# Substitutions in a nanobody against a Bdellovibrionales thiol-disulfide oxidoreductase

The target, a thiol-disulfide oxidoreductase from unclassified Bdellovibrionales (possibly one domain of it): MDKLTILYDGKCFMCENRVRHFLKLDKANVLTGQDYTQAEFDVSVYHLKMSDVDKYMHSIDSQGNVYQGIDTFIEIFKRIPKYKTLSRLLKLPLIKTIAQGFYHILAVYIRPRLPKRNCSKNVCQ

The starting nanobody: QVQLQESGGGLVQAGGSLRLSCAASGSISDIHQAGWYRQAPGKQREFVAISFERGTNYAGSVKGRFTISRDNAKNTVYLQMNSLEPEDTAVYYCNVLADKNSYWGQGTQVTVSA

In silico complex, binder last:
């Protein structure tokens, strides 16, 4: 399996924990994470805009090809034996279309209305 | 563990060439990508060039003038800079993304005189 870099929000505990989970399961050592919120990082290195990476999860393969949304999860899952069957199911056109629609609804409509997951500051009261 | 040491910077006249080197200690076989960034005085650090395992990408301002390459036998990443211009003056940093970690070098100064 070729290497894959996962772009994640390092200021989001849930996002970082999700990526860390994938990295722990990566026994072949082909996954790595890049925190796109680091001051020294420039997302344009992948021909991306910050507005894009904040909306959907992105990943980059060993050729520099960019994946986003459900395609990122397909690429992650096919590199992890535990999730390999799920990656095959998500590649099916009908299932992929439904998953993309559900992911878009979560990203645009549900996620902004969720209680703040980082309410450790308690400012969101 | 990866430690990075940059070299090859200096003063050069406009139109000249420099070759930057970034030597990585430790295992380079775990490198997902390696690249060069630069920071001019008073500006934010910006992307210059990146080498994936099987591809490269360049900032528009340096495309055609700069070439990134790797020598895995020496664990070294190079940046060949041709047709240098005064606006290329900056501190150049090596960055390596390897084995779940991002590593940065200390930087090397490049100064291009008119």
């Amino acid at each position: 399996m070729d290497k894959l870099t996962i772009l994640y929000d390092g200021k989001c505990f849930m996002c970082e924990n999700r990526v860390r989970h994938f990295l722990k399961l990566d026994k072949a050592n082909v996954l790595t994470g890049q925190d796109y919120t680091q001051a020294e990082f420039d997302v344009s290195v992948y021909h991306l805009k910050m507005s894009d990476v904040d909306k959907y999860m992105h990943s980059i393969d060993s050729q520099g090809n960019v994946y986003q949304g459900i395609d990122t999860f397909i690429e992650i899952f096919k590199r992890i034996p535990k999730y390999k069957t799920l990656s095959r199911l998500l590649k099916l056109p009908l299932i992929k279309t439904i998953a993309q629609g559900f992911y878009h609804i979560l990203a645009v409509y549900i996620r902004p209305r969720l209680p703040k997951r980082n309410c450790s500051k308690n400012v969101c009261q | 563990q990866v430690q990075l040491q940059e070299s090859g910077g200096g003063l050069v006249q406009a139109g000249g060439s420099l070759r930057l080197s970034c030597a990585a200690s430790g295992s380079i076989s775990d490198i997902h990508q390696a690249g060069w960034y630069r920071q001019a005085p008073g500006k934010q650090r910006e992307f210059v060039a990146i080498s994936f395992e099987r591809g490269t990408n360049y900032a528009g301002s340096v495309k055609g003038r700069f070439t990134i390459s790797r020598d895995n036998a020496k664990n070294t990443v190079y940046l060949q800079m041709n047709s240098l211009e005064p606006e290329d003056t900056a501190v150049y940093y090596c960055n390596v993304l390897a084995d779940k970690n991002s590593y940065w070098g200390q930087g090397t100064q490049v100064t291009v005189s008119a």

The target site combined a helical patch at V45 and Y46, strand residues including T5, T32 and I60, and polar loops around D2, D42 and S62. Numbering is sequential along each chain, without an antibody scheme, and substitutions always refer to the binder. All structures and changes in binding described here were predicted rather than measured.

## R54K and N101E

In CDR2, R54 formed a salt bridge with target D2 and hydrogen-bonded to S62, while N101 in CDR3 grazed target T32. Predicted binding was essentially unchanged, and the starting design remained the running best. K54 lost the salt bridge but kept the backbone bond to S62 and lay against Q63, suggesting that the salt bridge was dispensable here.

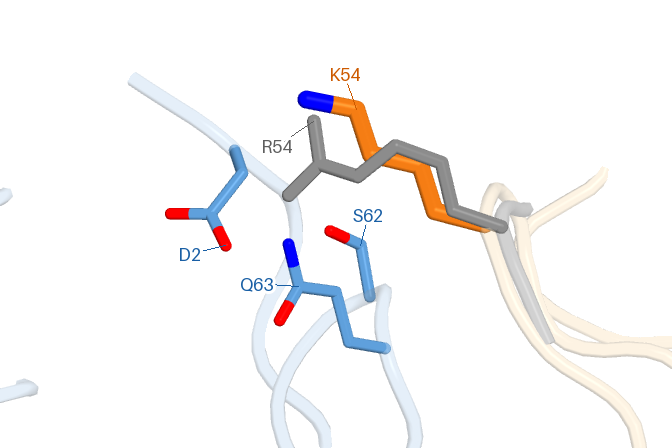
R54K near target D2, S62 and Q63, with the old side chain gray, the new one orange and target residues blue. The close-ups each come from a single predicted structure, whose polar contacts are dashed; the discussion ignores those that don't recur across predictions.

## F52S, E53S and N57T

These CDR2 positions all touched the target: F52 rested on Y46, I60, Q63 and G64, E53 paired with K3, and N57 hydrogen-bonded to H47 and the V45 backbone. The modelled interface deteriorated sharply, and the mutant could not be placed reliably. Losing an aromatic ring and polar contacts together probably removed too much of the loop's grip.

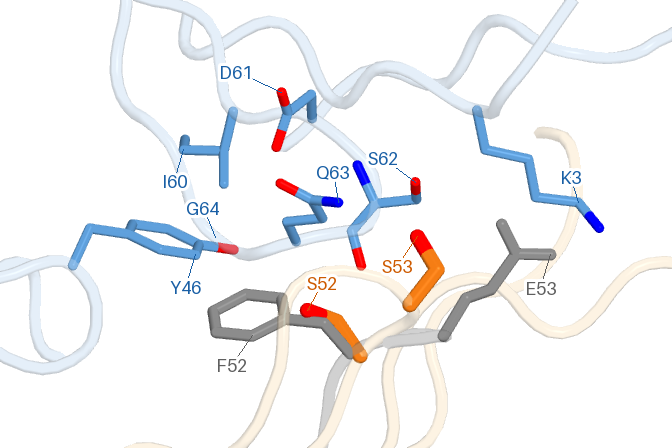
F52S and E53S, overlaid on the earlier pose, near target K3, Y46, I60 and S62.

## D30T, R54K and L97I

D30 in CDR1 brushed target K3 and N29, R54 engaged D2 and S62, and L97 in CDR3 lay on T5 and T32. The mutant scored below the running best, with an uncertain binding mode. Since R54K had been tolerated alongside N101E, suspicion fell more on the other substitutions.

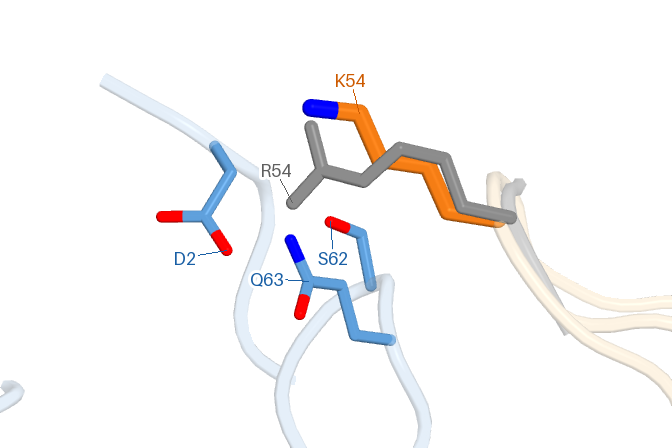
R54K beside target D2, S62 and Q63.

## F52P and L97I

F52 covered target Y46 and I60, and L97 sat against the T5 and T32 strands. The pair was predicted to be severely damaging, and no dependable pose emerged. Proline both removes the aromatic surface and constrains the backbone, though L97I may have shared the blame.

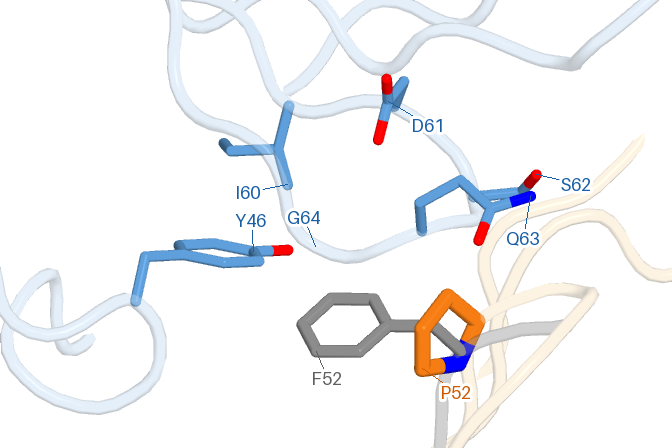
F52P with target Y46, I60 and D61 through G64.

## I50W and S102N

I50 in CDR2 packed against target V45, and S102 in CDR3 just reached Q34. The modelled interface improved, making this mutant the running best. W50 stayed on V45, N102 skimmed target E40, and binder framework Y37 came to rest on D42. The larger indole plausibly covered the hydrophobic valine better, although neither substitution was tested alone.

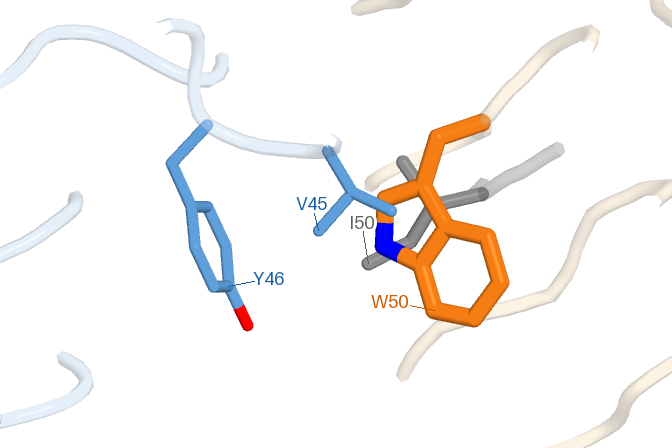
I50W next to target V45 and Y46.

## F52D and N57H

F52 still lay over target Y46 and I60, while N57 bonded to the V45 backbone and leaned on H47. Predicted binding was much weaker, with no trustworthy model of the complex. A carboxylate probably suited this largely nonpolar patch poorly, and histidine may not have reproduced the asparagine's bond.

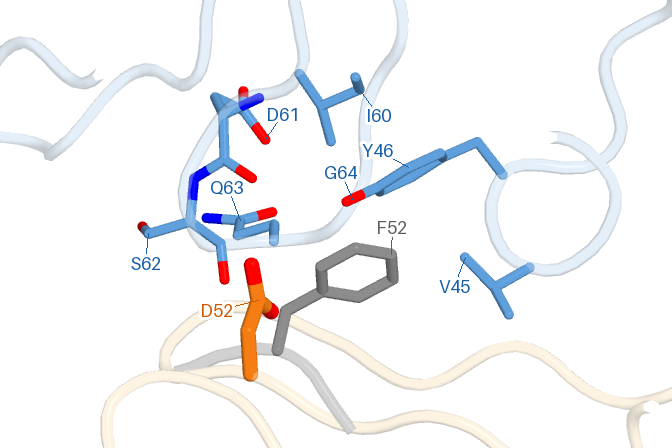
F52D, overlaid on the earlier pose, near target Y46, I60 and Q63.

## S29Y and Q33E

In CDR1, S29 had no stable target contact, and Q33 hydrogen-bonded to target Y46. This mutant scored far above the running best and replaced it. E33 bonded to both T5 and Y46, whereas Y29 only brushed target N29. Binder H32 and Y37 also gained bonds to the backbones of L4 and D42, respectively. A carboxylate accepting hydrogen bonds from both hydroxyls seemed the likeliest source of the gain.

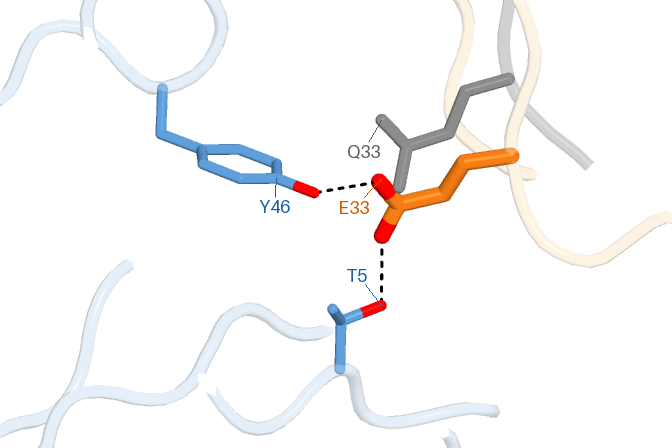
Q33E with target T5 and Y46.

## E33P and R54K

E33 linked target T5 and Y46, and R54 contacted D2, S62 and Q63. The substitutions were predicted to destabilize the complex greatly, leaving its geometry unresolved. Proline cannot accept those side-chain hydrogen bonds and might distort CDR1, so it was a likelier culprit than the previously tolerated lysine.

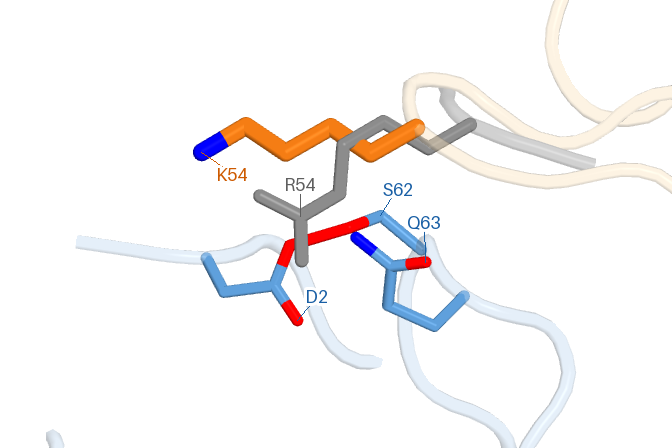
R54K alongside target D2, S62 and Q63.

## E33S and W50I

E33 held the hydroxyls of target T5 and Y46, while W50 covered V45. The mutant fell far below the running best in predicted binding. S33 made no lasting contact, and although I50 still touched V45, binder Y37 lost its hold on D42. Serine was presumably too short to reach the hydroxyls, and the smaller residue at 50 may have added to the loss.

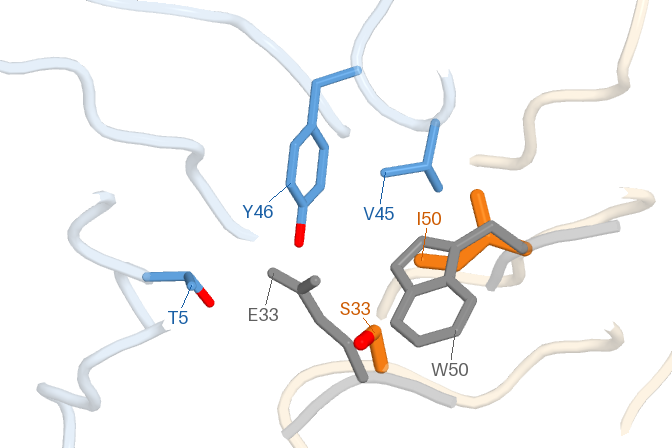
W50I and E33S near target T5, V45 and Y46.

## H32Y and F52L

H32 in CDR1 lay on target K3 and T32 and bonded to T5 and the L4 backbone; F52 spanned Y46, I60, Q63 and G64. The modelled interface deteriorated. Y32 bonded instead to the target backbone at N29 and L31, while L52 kept Y46 and I60 but no longer reached Q63 or G64. The tyrosine's new contacts apparently did not make up for what was lost.

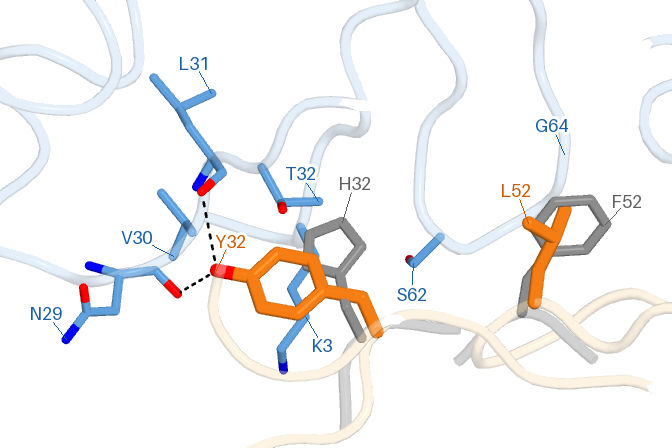
H32Y and F52L near target K3, N29, L31, T32 and G64.

## L97P and N102D

By now L97 only grazed target Q34 and Y46, and N102 hydrogen-bonded to Q34. Changing both was predicted to be highly damaging. The binder shifted, losing bonds to target L4 and D42, and D102 sat close to target E40. Repulsion between the carboxylates and a proline-constrained CDR3 were both plausible causes.

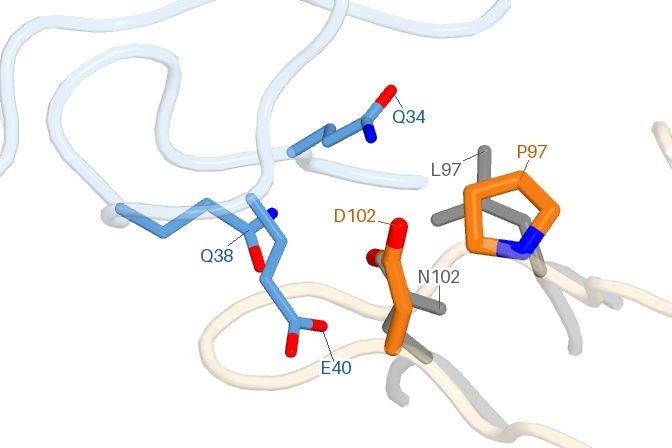
N102D and L97P near target Q34, Q38 and E40, with the old binder overlaid on the new pose.

## N57I and K100N

N57 bonded to target H47 and the V45 backbone, while K100 in CDR3 paired with D26 and bonded to N29 and the L31 backbone. Predicted binding dropped steeply. I57 only packed on H47, and N100 turned to target T32 and G33. Isoleucine's side chain cannot hydrogen-bond, and asparagine lacks lysine's reach and charge, so either could have mattered.

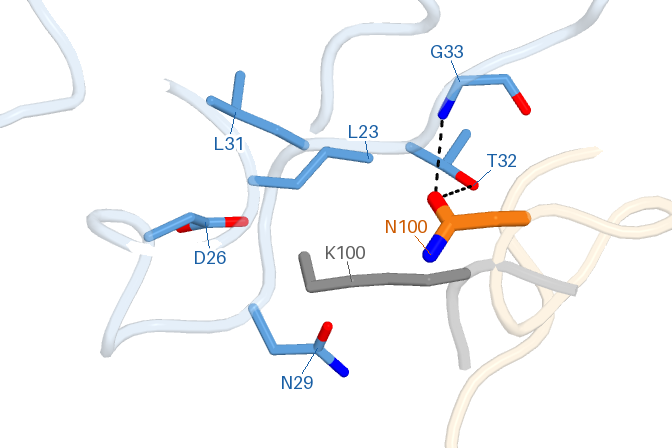
K100N with target D26, N29, L31, T32 and G33.

## I31L, H32G and F52Y

I31 in CDR1 lightly touched target K3, H32 engaged K3, L4, T5 and T32, and F52 occupied its patch by Y46 and I60. The mutant scored well below the running best. Neither L31 nor G32 of the binder held a steady contact, whereas Y52 kept the ring's packing and added a bond to the target V45 backbone. That pointed toward the lost histidine more than the tyrosine.

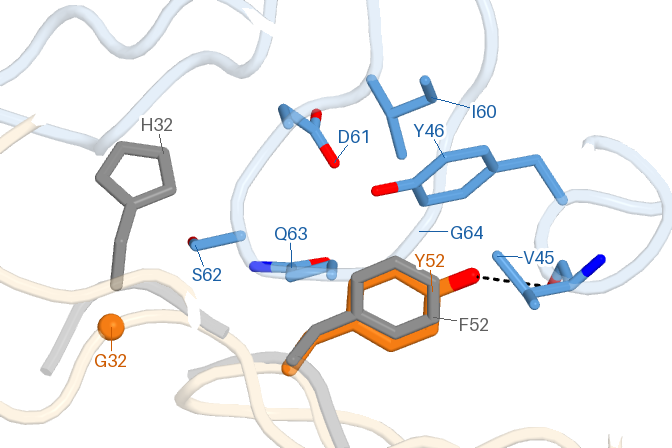
F52Y and H32G, with target V45, Y46 and I60 through G64.

## D30N, T56A and K100R

D30 now formed a salt bridge with target K3, T56 in CDR2 had no persistent contact, and K100 engaged target D26, N29 and L31. The combination was predicted to be advantageous and became the running best. N30 bonded to the target N29 backbone, and A56 remained uninvolved. R100 lay on target L23 and bonded through its backbone to T32, while binder L97 settled on T32 and Q34. Added packing may have helped, but with salt bridges lost and R100 near the like-charged target R20, the contacts did not fully explain the gain.

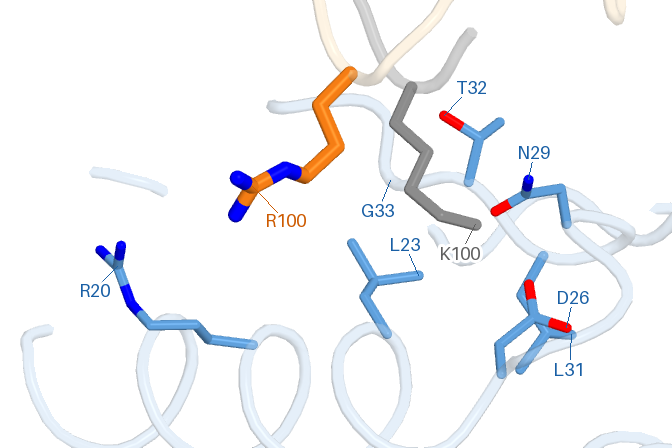
K100R near target R20, L23, D26 and T32.

## F52W and R100M

F52 rested on target Y46, I60, Q63 and G64, and R100 lay against L23, close to R20. The modelled interface deteriorated badly, and the binder's position was uncertain. Methionine would have removed the like-charge pairing, so perhaps tryptophan was too bulky for its patch, but the effects could not be separated.

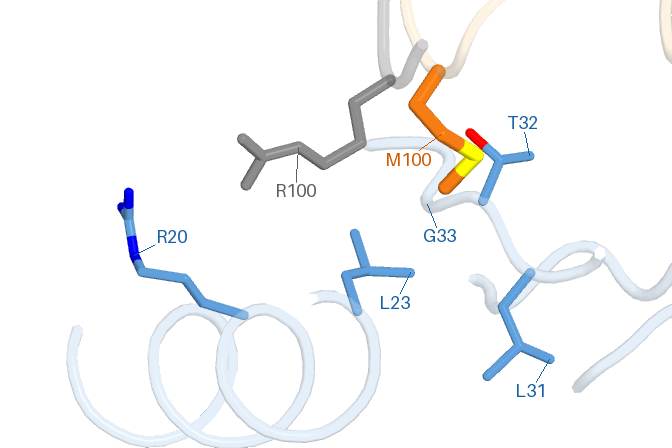
R100M, overlaid on the earlier pose, near target R20, L23 and T32.

## W50I and F52L

W50 covered target V45, and F52 covered neighboring Y46 and I60. Replacing both was predicted to destabilize the complex severely, and no convincing pose remained. Smaller aliphatic side chains probably left too little surface against the helix and the adjacent strand.

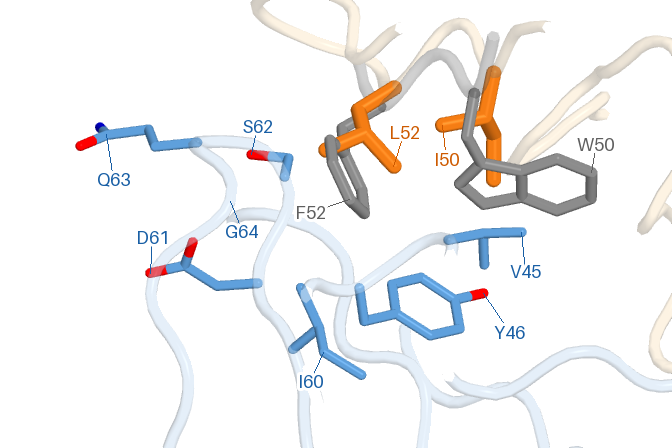
F52L and W50I near target V45, Y46, I60 and G64.

## The final design and the target's preferences

The best design overall carried S29Y, D30N, Q33E, I50W, T56A, K100R and S102N. Its predicted binding was far stronger than that of the start, with a confidently modelled interface.

Its sequence: QVQLQESGGGLVQAGGSLRLSCAASGSIYNIHEAGWYRQAPGKQREFVAWSFERGANYAGSVKGRFTISRDNAKNTVYLQMNSLEPEDTAVYYCNVLADRNNYWGQGTQVTVSA

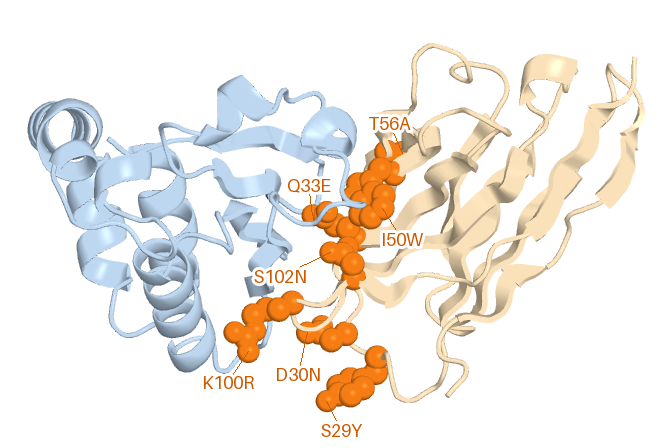
The final complex, with the target pale blue, the binder pale orange and side chains that differ from the start as orange spheres.

Because substitutions came in groups, the preferences at individual positions remained inferences. The predictions favored glutamate at binder position 33, reaching the hydroxyls of target T5 and Y46, and aromatic cover beside it: tryptophan at 50 on V45 and phenylalanine at 52 on Y46 and I60. Every mutant that replaced F52 scored lower, although tyrosine preserved its contacts.

Around that core, the predictions favored keeping binder H32 against target K3 and T32, N57 bonded to the V45 backbone, and L97 on T32 and Q34. They also favored a long basic side chain at 100 and a neutral amide at 102, near target Q34 and E40. They disfavored proline at 33, 52 or 97, small side chains at 32, 33 or 52, and aspartate at 52 or 102.